# Shaping a nanobody interface on an Aquirufa phage tail protein

This site on a phage tail protein from Aquirufa poses a problem of mixed chemistry. Its strands expose aliphatic and aromatic side chains, while the neighbouring loops carry charges. A binder must cover the oily surface without burying polar groups that lack partners.

Target sequence: MTEYPNPDYYFKVEYGKLEMSFLEINGLDATSNGTKASNIELRKGLCPNNSLFESLILSNFSRGLDKKIHVKTLKITLMNTNREAIRIWKCKDSYPITCNISNYETESGYCVIDRLIFVYTYLTRKL

Starting nanobody: EVQLVESGGGVVQPGGSLRLSCVASRISSILLATAWYRQTPGNQRDWLATILSSGSTNYADSVKGRFTVSRDNAKNTVYLQMNSLRPEDTALYYCRDDIRDYWGQGTLVTVSS

In silico complex, binder last:
């Protein structure tokens, strides 16, 4: 009899109305709480809504030097394969500073993200 | 190493059906975006269908209405249901993990009388 091993986990990432999923994260671990003025690096992800991705993420990279930076709370949830939240973090005053897209699927409306980096002013753990 | 394994290929008559399976290795990597492709000798791989972990699907025009991609999250398995098969569907069928850029070794489907 073969037992299925414990499933891997992933990170659900919410920024405004945009929801993304990532397999890897740097700048965060299970004990993170109260961190100030730092970065979160997200790797190997999926964004299922190109329209929201363009408006909320990519718009930050096409603006002129004098344009106002718009921040939002970044919510990161560590999820198991049963879609249960294991840990929740909120990053205050966050905006993206780096984005590398490995595949942009225009007809299907989704993109594959190699790397996405957000800055923030304060991180709190909610779960 | 993490590998994708396709299964379910075989020989079927025109008009028949087959269901293909794609499983990530025992170490269970979550499949966020999985696609099916097929290839005939001398040609590039043709995209057929994609399924996202959300359940969203998209299909190539050549297979719309005949092929259905689905997933079983509990088994971390993606399926391709192929109905109304035609001789031109004869090919080596691959699944691909679009996030990690991993390919399986393929499963052969032959449609002939």
């Amino acid at each position: 009899m073969t037992e299925y091993p414990n499933p891997d986990y992933y990170f659900k990432v919410e920024y405004g109305k945009l929801e993304m999923s990532f397999l890897e994260i740097n700048g965060l671990d299970a004990t993170s709480n109260g961190t100030k003025a730092s970065n979160i690096e997200l790797r190997k992800g999926l964004c299922p809504n190109n329209s929201l991705f363009e408006s909320l993420i990519l718009s930050n990279f096409s603006r002129g030097l004098d344009k106002k930076i718009h921040v939002k709370t970044l919510k990161i949830t560590l999820m198991n394969t049963n879609r249960e939240a294991i840990r929740i973090w909120k990053c205050k005053d966050s905006y993206p500073i780096t984005c590398n897209i490995s595949n942009y699927e225009t007809e299907s409306g989704y993109c594959v993200i190699d790397r996405l980096i957000f800055v923030y002013t304060y991180l709190t753990r909610k779960l | 190493e993490v590998q994708l394994v396709e299964s379910g290929g075989g020989v079927v008559q025109p008009g028949g059906s087959l269901r293909l399976s794609c499983v990530a290795s025992r170490i269970s990597s979550i499949l966020l975006a999985t696609a099916w492709y097929r290839q005939t000798p001398g040609n590039q791989r043709d995209w057929l269908a994609t399924i996202l972990s959300s359940g969203s699907t998209n299909y190539a025009d050549s297979v719309k209405g005949r092929f259905t991609v689905s997933r079983d999250n509990a088994k971390n398995t993606v399926y391709l249901q192929m109905n109304s098969l035609r001789p031109e569907d004869t090919a080596l069928y691959y699944c691909r993990d679009d996030i990690r850029d991993y390919w399986g070794q393929g499963t052969l489907v032959t449609v002939s009388s």

Residues are numbered sequentially along each chain, not by an antibody scheme. All structures and binding outcomes here come from computation, not measurement. Each step edits the nanobody that is best so far, called the current lead.

## The three loops and the target's strands

Step 1 combines S53I in CDR2 with D98E in CDR3. The backbone of Ser53 hydrogen-bonds to target Arg83, and Asp98 bonds to target Tyr110. On a quick pass, the pair is predicted to help binding, and it becomes the current lead. Ile53 keeps the backbone bond and, along with binder Leu32, now meets target Tyr10, whereas Glu98 only grazes the target. Covering the aromatic ring is a plausible gain, though neither edit is tested alone.

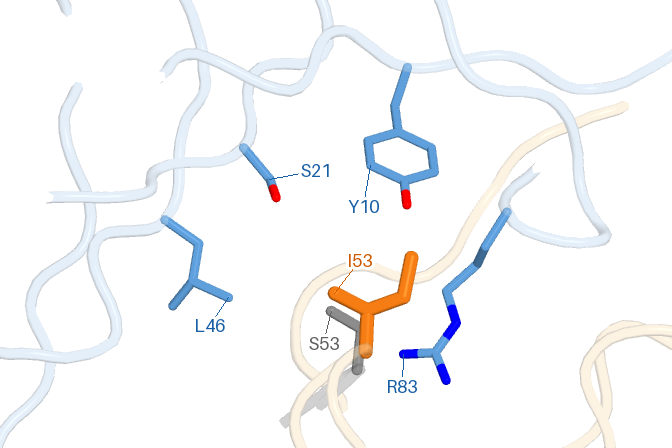
S53I near target Tyr10 and Arg83, with the old side chain gray, the new one orange and target residues blue. Only one of the repeated predictions is pictured each time, with dashes for its possible hydrogen bonds; the text goes by what most predictions agree on, which may be fewer bonds.

Step 2 makes S28T and I30S in CDR1, plus I99V in CDR3. Ser28 brushes the target loop around Pro7, Ile30 lies against Asp8, Tyr10 and Thr81, and Ile99 against Leu23, Lys44, Leu46 and Val112. The mutant should bind less avidly than the current lead. Thr28 stays peripheral, Ser30 retains only Asp8, and Val99 loses both leucines, suggesting a cost from reduced packing.

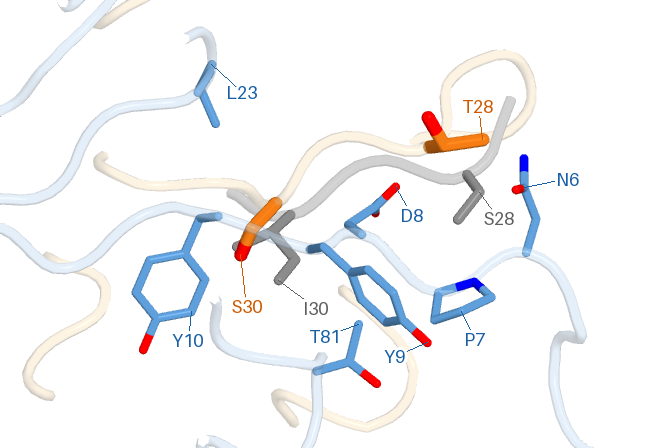
I30S and S28T beside target Pro7, Asp8, Tyr10 and Thr81.

Step 3 evaluates L32Q and I99L. In CDR1, Leu32 covers target Tyr10, Ser21, Phe22, Leu23 and Leu46, sharing the two leucines with Ile99. Predicted binding is far weaker, and the model cannot place the binder reliably. A polar amide probably suits this oily patch poorly, although the changed branching at 99 may contribute.

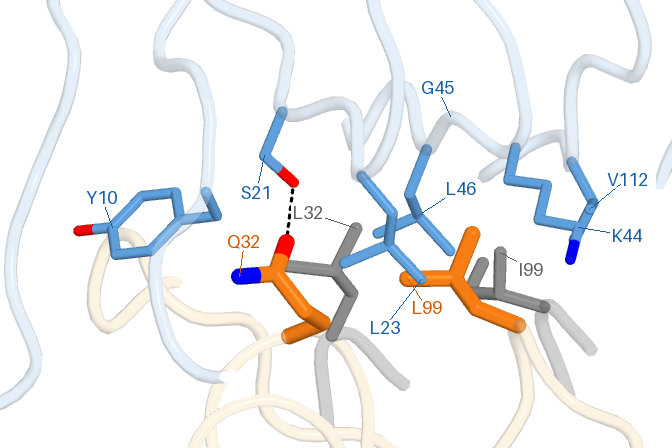
L32Q and I99L around target Tyr10, Leu23, Leu46 and Val112.

Step 4 makes only I30S and I99V, shortening the isoleucines that rest on target Tyr10 and Leu46, respectively. The pair seems to hurt predicted binding. Ser30 keeps just Tyr10, and Val99 again leaves both leucines, so the loss in step 2 does not require S28T.

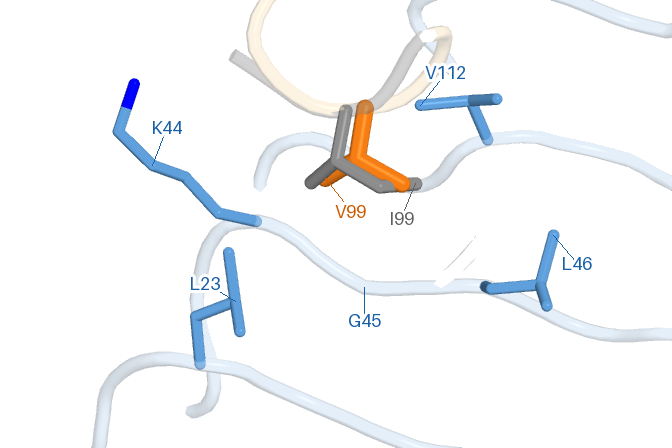
I99V near target Leu23, Lys44, Leu46 and Val112.

## The target's loops at Asp8 and Pro48

Step 5 repeats I30S and I99V and adds N58K in CDR2, where Asn58 rests on target Ser108. This mutant should bind more avidly, and all three edits are carried forward. Because it differs from step 4 only at 58, the lysine earns the credit in this background. Its long side chain apparently suits the gap, bonding to the backbone of target Pro48 while lying along Tyr110.

The rest of the interface adjusts too. Ser30 bonds to the target backbone at Pro7 and Tyr9, Val99 reaches both leucines, binder Thr50 bonds to Tyr110, and framework Trp47 meets Glu107 and Ser108.

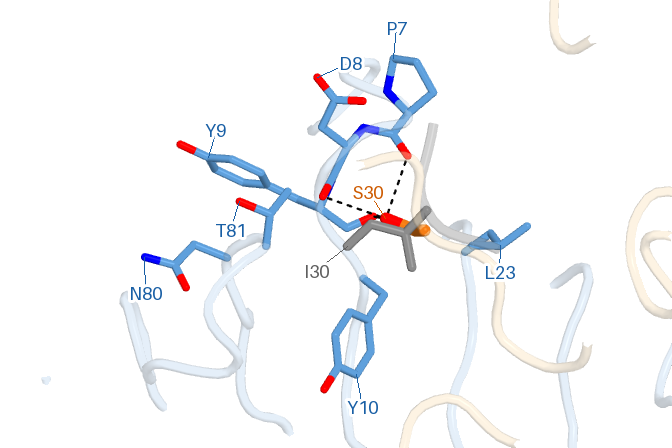
I30S beside target Pro7, Asp8, Tyr9 and Tyr10.

Step 6 evaluates S28T and L31I in CDR1. Ser28 skims target Asp8, and Leu31 has no lasting contact. The binder is predicted to bind more strongly and becomes the current lead. Thr28 now hydrogen-bonds to Asp8, which it did not do in step 2. That bond may explain the gain, but Ile31, though still clear of the target, could help shape the loop.

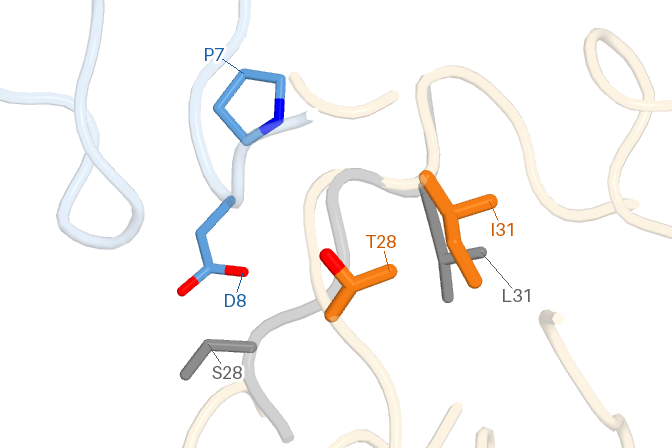
S28T and L31I near target Pro7 and Asp8, with the old binder laid onto the new pose.

## The surface around Leu46 and Tyr110

Step 7 pairs G55L in CDR2 with E98Q. Gly55 grazes target Arg83, while Glu98 by now both packs against and bonds to Tyr110. A quick pass predicts much poorer binding. Leu55 reaches Arg83, but Gln98 and binder Thr50 both lack the bond to Tyr110. A neutral amide may be a poorer acceptor than a carboxylate, and replacing glycine may strain CDR2.

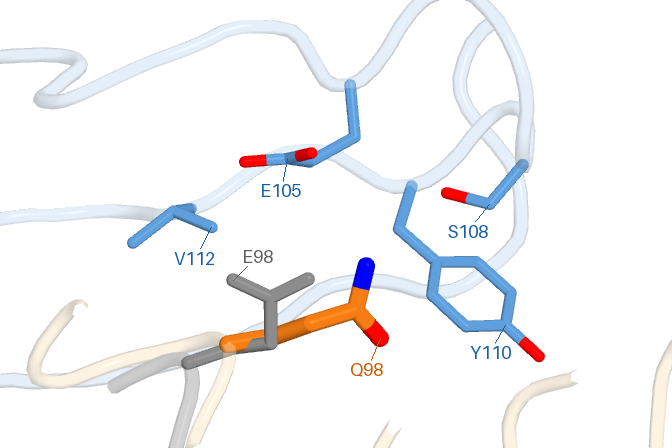
E98Q near target Glu105, Ser108 and Tyr110.

Step 8 makes L52W, I53L and V99Y. Leu52 sits on target Leu46 and Pro48, Ile53 on Tyr10, and Val99 on Lys44 and Leu46. The mutant should bind far less avidly, and no dependable pose emerges. Two large rings converging on Leu46 may overcrowd it.

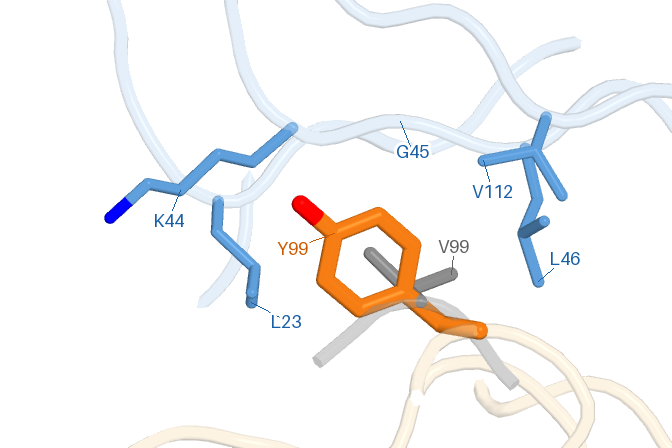
V99Y near target Leu23, Lys44 and Leu46.

Step 9 evaluates I53T and E98M, replacing partners of target Tyr10 and Tyr110. Computed binding is far weaker, again without a settled arrangement. Threonine offers less nonpolar surface and methionine lacks the carboxylate, so either could be responsible.

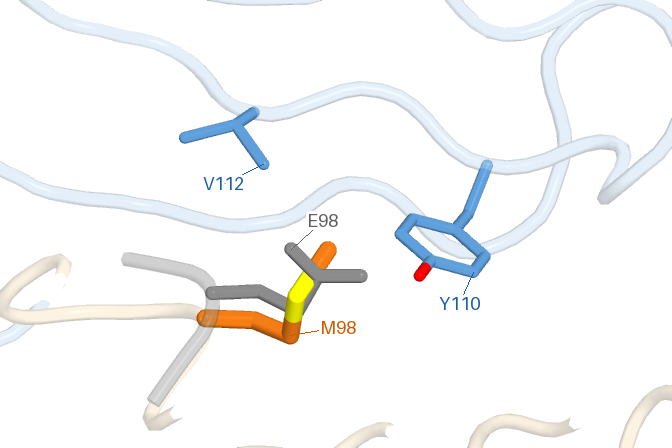
E98M near target Tyr110 and Val112, with the variant laid onto the earlier design's pose.

Step 10 introduces L52R and I53Q, where the old side chains cover target Leu46, Pro48 and Tyr10. The pair is predicted to hurt binding badly. Those contacts survive, and Arg52 adds a bond to target Ser21, but binder Thr50 loses its bond to Tyr110. Burying a charge against nonpolar surface may cost more than the new bond repays.

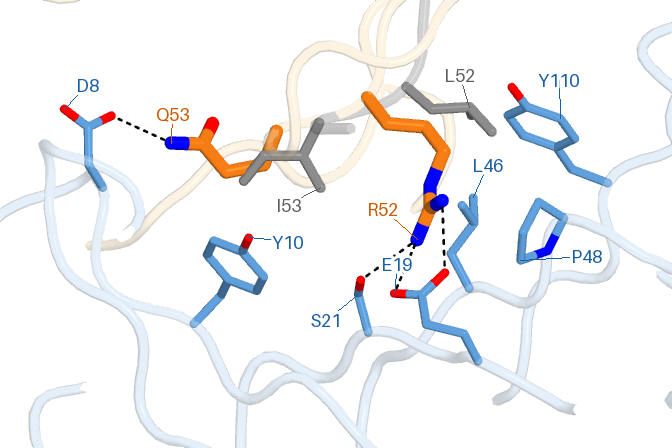
L52R and I53Q among target Tyr10, Ser21, Leu46 and Pro48.

Step 11 combines S29P in CDR1 with V99I. Ser29 brushes target Pro7 and Asp8, and Val99 packs against Lys44 and Leu46. The mutant should bind much less avidly. Ile99 adds Val112, yet binder Thr50 and Lys58 lose their bonds to Tyr110 and Pro48. Since earlier leads accommodate Ile99, suspicion falls on the rigid proline, which only grazes Asp8, but the edits are not separated.

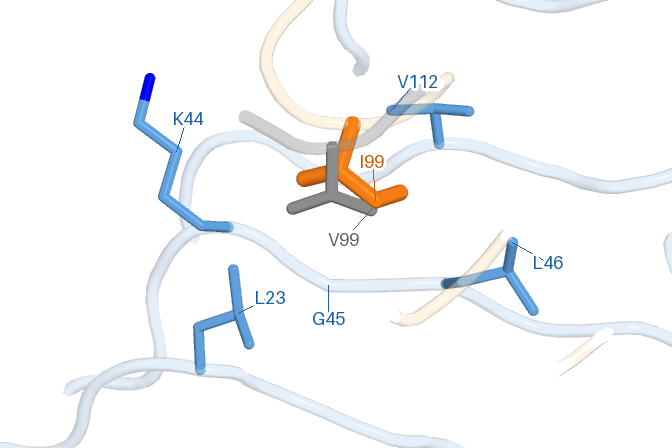
V99I near target Lys44, Leu46 and Val112.

## CDR1 and position 98

Step 12 evaluates S30W and E98Y. Ser30 bonds to the backbone of target Asp8 and touches Tyr10, while Glu98 holds Tyr110. Modelled binding is far weaker. Trp30 spreads over Asp8, Tyr9 and Thr81, and Tyr98 makes broad contact, including a bond to Ser108. However, the bonds to Tyr110 and Pro48 disappear, suggesting that added bulk displaces more useful interactions.

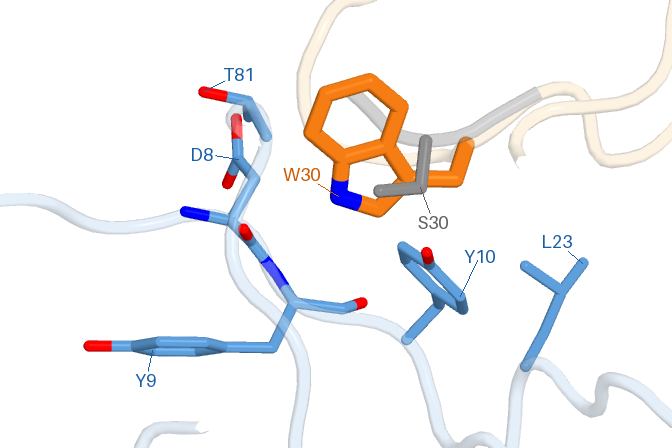
S30W beside target Asp8, Tyr9, Tyr10 and Thr81.

Step 13 changes the same partners of target Asp8 and Tyr110 through S30D and E98F. A quick pass predicts severe harm to binding and leaves the pose uncertain. Asp30 could repel target Asp8, and phenylalanine cannot replace the carboxylate's hydrogen bond.

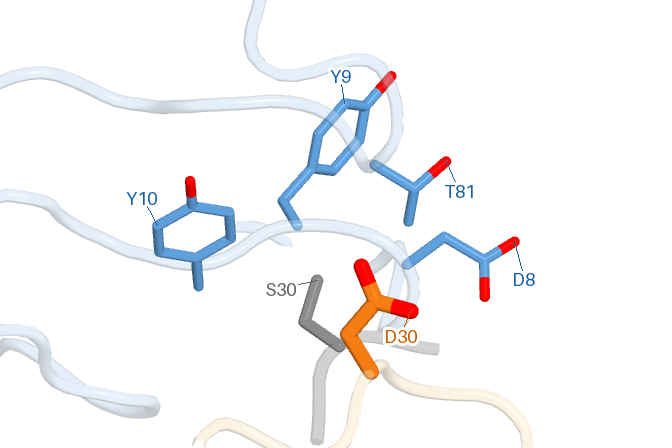
S30D beside target Asp8, Tyr9 and Tyr10.

Step 14 makes T28Y and E98M, replacing side chains bonded to target Asp8 and Tyr110. The mutant should bind far less avidly. Tyr28 finds no stable contact, Met98 merely packs against Glu105 and Tyr110, and binder Thr50 loses its bond. Losing polar anchors at both ends of the site probably accounts for the decline.

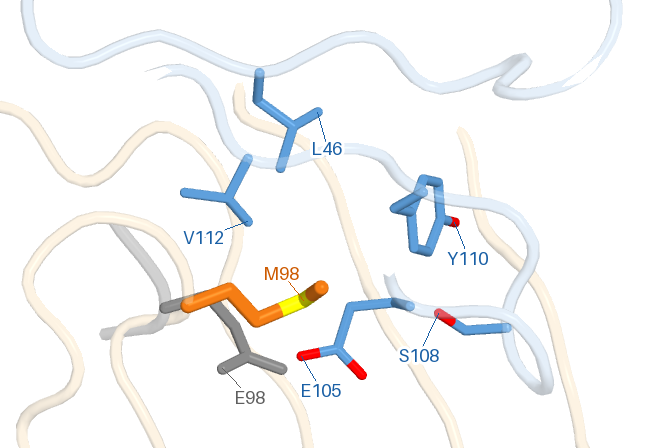
E98M near target Glu105 and Tyr110.

## CDR2 and its neighbours

Step 15 evaluates S29N and I53M. Ser29 lies loosely by target Pro7 and Asp8, and Ile53 covers Tyr10. Predicted binding is about as strong as that of the current lead, which is retained. Asn29 remains marginal, while Met53 covers Tyr10 and bonds through its backbone to Arg83. A flexible nonpolar chain appears able to do isoleucine's job.

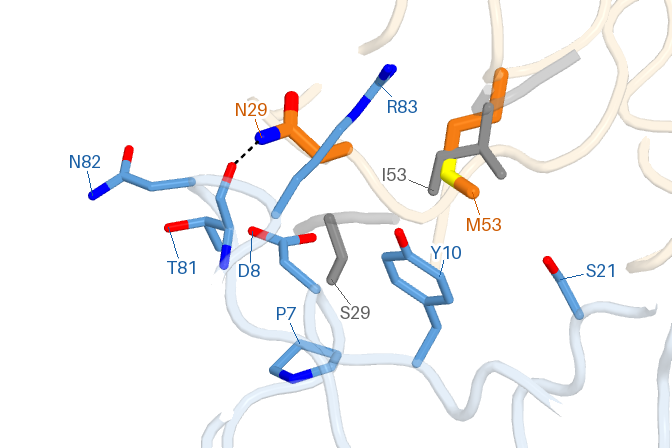
I53M and S29N near target Asp8, Tyr10 and Arg83.

Step 16 pairs I53H, over target Tyr10, with S54N, where the serine's backbone bonds to Arg83. The pair seems neutral for predicted binding and is not kept. His53 packs against Tyr10 and bonds to target Ser21, perhaps offsetting Asn54's loss of contact.

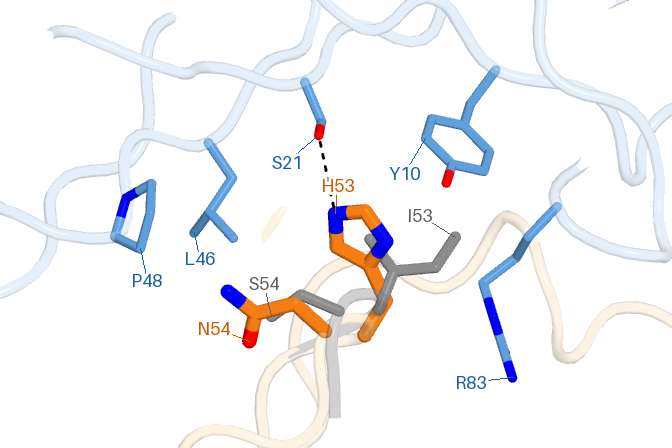
I53H and S54N near target Tyr10, Ser21 and Arg83.

Step 17 makes L52I and E98T, altering the partner of target Leu46 and Pro48 and a partner of Tyr110. The mutant should bind much less avidly. Ile52 preserves the packing, but Thr98 leaves Tyr110 for Glu105, and binder Thr50's bond is lost. Threonine's short reach is the likelier cause, and a new salt bridge from binder Arg96 to target Glu105 does not compensate.

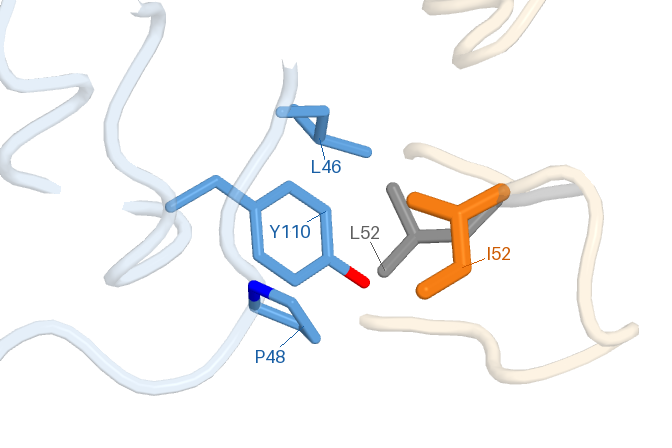
L52I against target Leu46, Pro48 and Tyr110.

Step 18 evaluates K58I with R96H in CDR3. Lys58 spans target Pro48 and Tyr110, whereas Arg96 scarcely reaches Asn103. Computed binding is far weaker, with no reliable placement. Isoleucine cannot supply lysine's hydrogen bond, consistent with step 5, though Arg96 may also support its own loop.

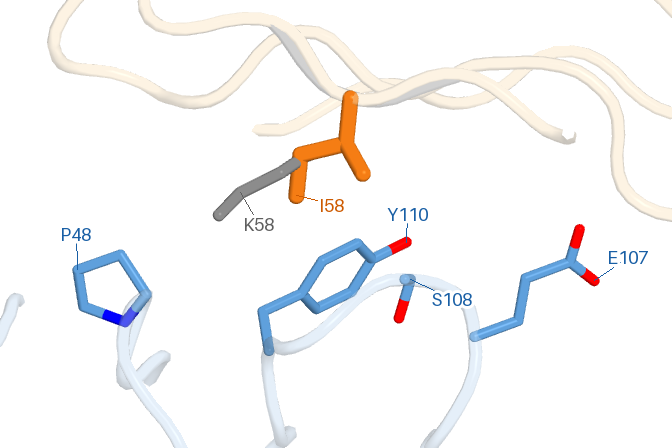
K58I near target Pro48 and Tyr110, with the variant laid onto the earlier design's pose.

Step 19 introduces T50E and S54E, where Thr50 bonds to target Tyr110 and the Ser54 backbone to Arg83. A quick pass predicts a large loss of binding. The nanobody shifts, with Glu50 forming a salt bridge to target Arg63 and Glu54 skimming Asn39, Ile97 and Val119. The original site apparently accommodates this pair of charges poorly.

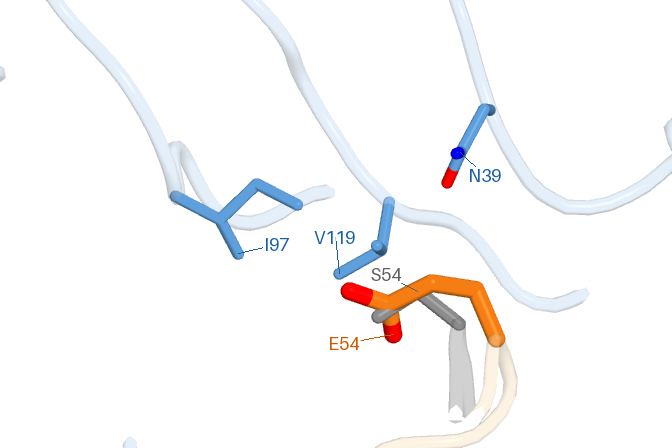
S54E near target Asn39, Ile97 and Val119, with the old binder laid onto the new pose.

## The interface as a whole

The best design is the lead from step 6, carrying S28T, I30S, L31I, S53I, N58K, D98E and I99V. It has a confidently modelled interface and is predicted to bind far better than the start.

Final nanobody: EVQLVESGGGVVQPGGSLRLSCVASRITSSILATAWYRQTPGNQRDWLATILISGSTKYADSVKGRFTVSRDNAKNTVYLQMNSLRPEDTALYYCRDEVRDYWGQGTLVTVSS

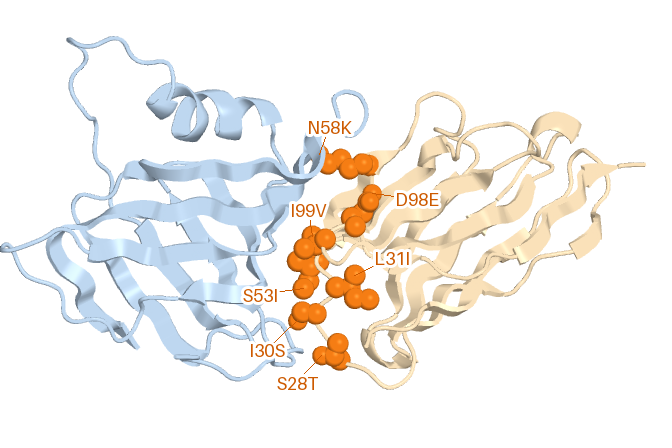
The final complex, with the target pale blue, the binder pale orange and side chains that differ from the start as orange spheres.

The predictions favor moderately sized aliphatic side chains over the target's strands: Leu32 across Tyr10 and Leu23, Leu52 on Leu46 and Pro48, and valine or isoleucine at 99. Binder position 53 should cover target Tyr10, with methionine or histidine appearing tolerable in place of isoleucine.

Around this core, they favor well-placed hydrogen bonds. Binder Thr50 and Glu98 engage target Tyr110, Lys58 reaches the Pro48 backbone, and the small hydroxyl residues Thr28 and Ser30 meet Asp8. Lys58 has the most direct support, while every variant that replaces Glu98 fares far worse, always alongside another edit.

With the same caution about combined edits, the predictions argue against polar or charged groups at 32 and 52, glutamates at 50 and 54, proline at 29, aspartate at 30, and large aromatics at 28, 30, 52, 98 and 99. Extra contacts do not appear to repay the loss of the hydrogen bonds to Tyr110 and Pro48.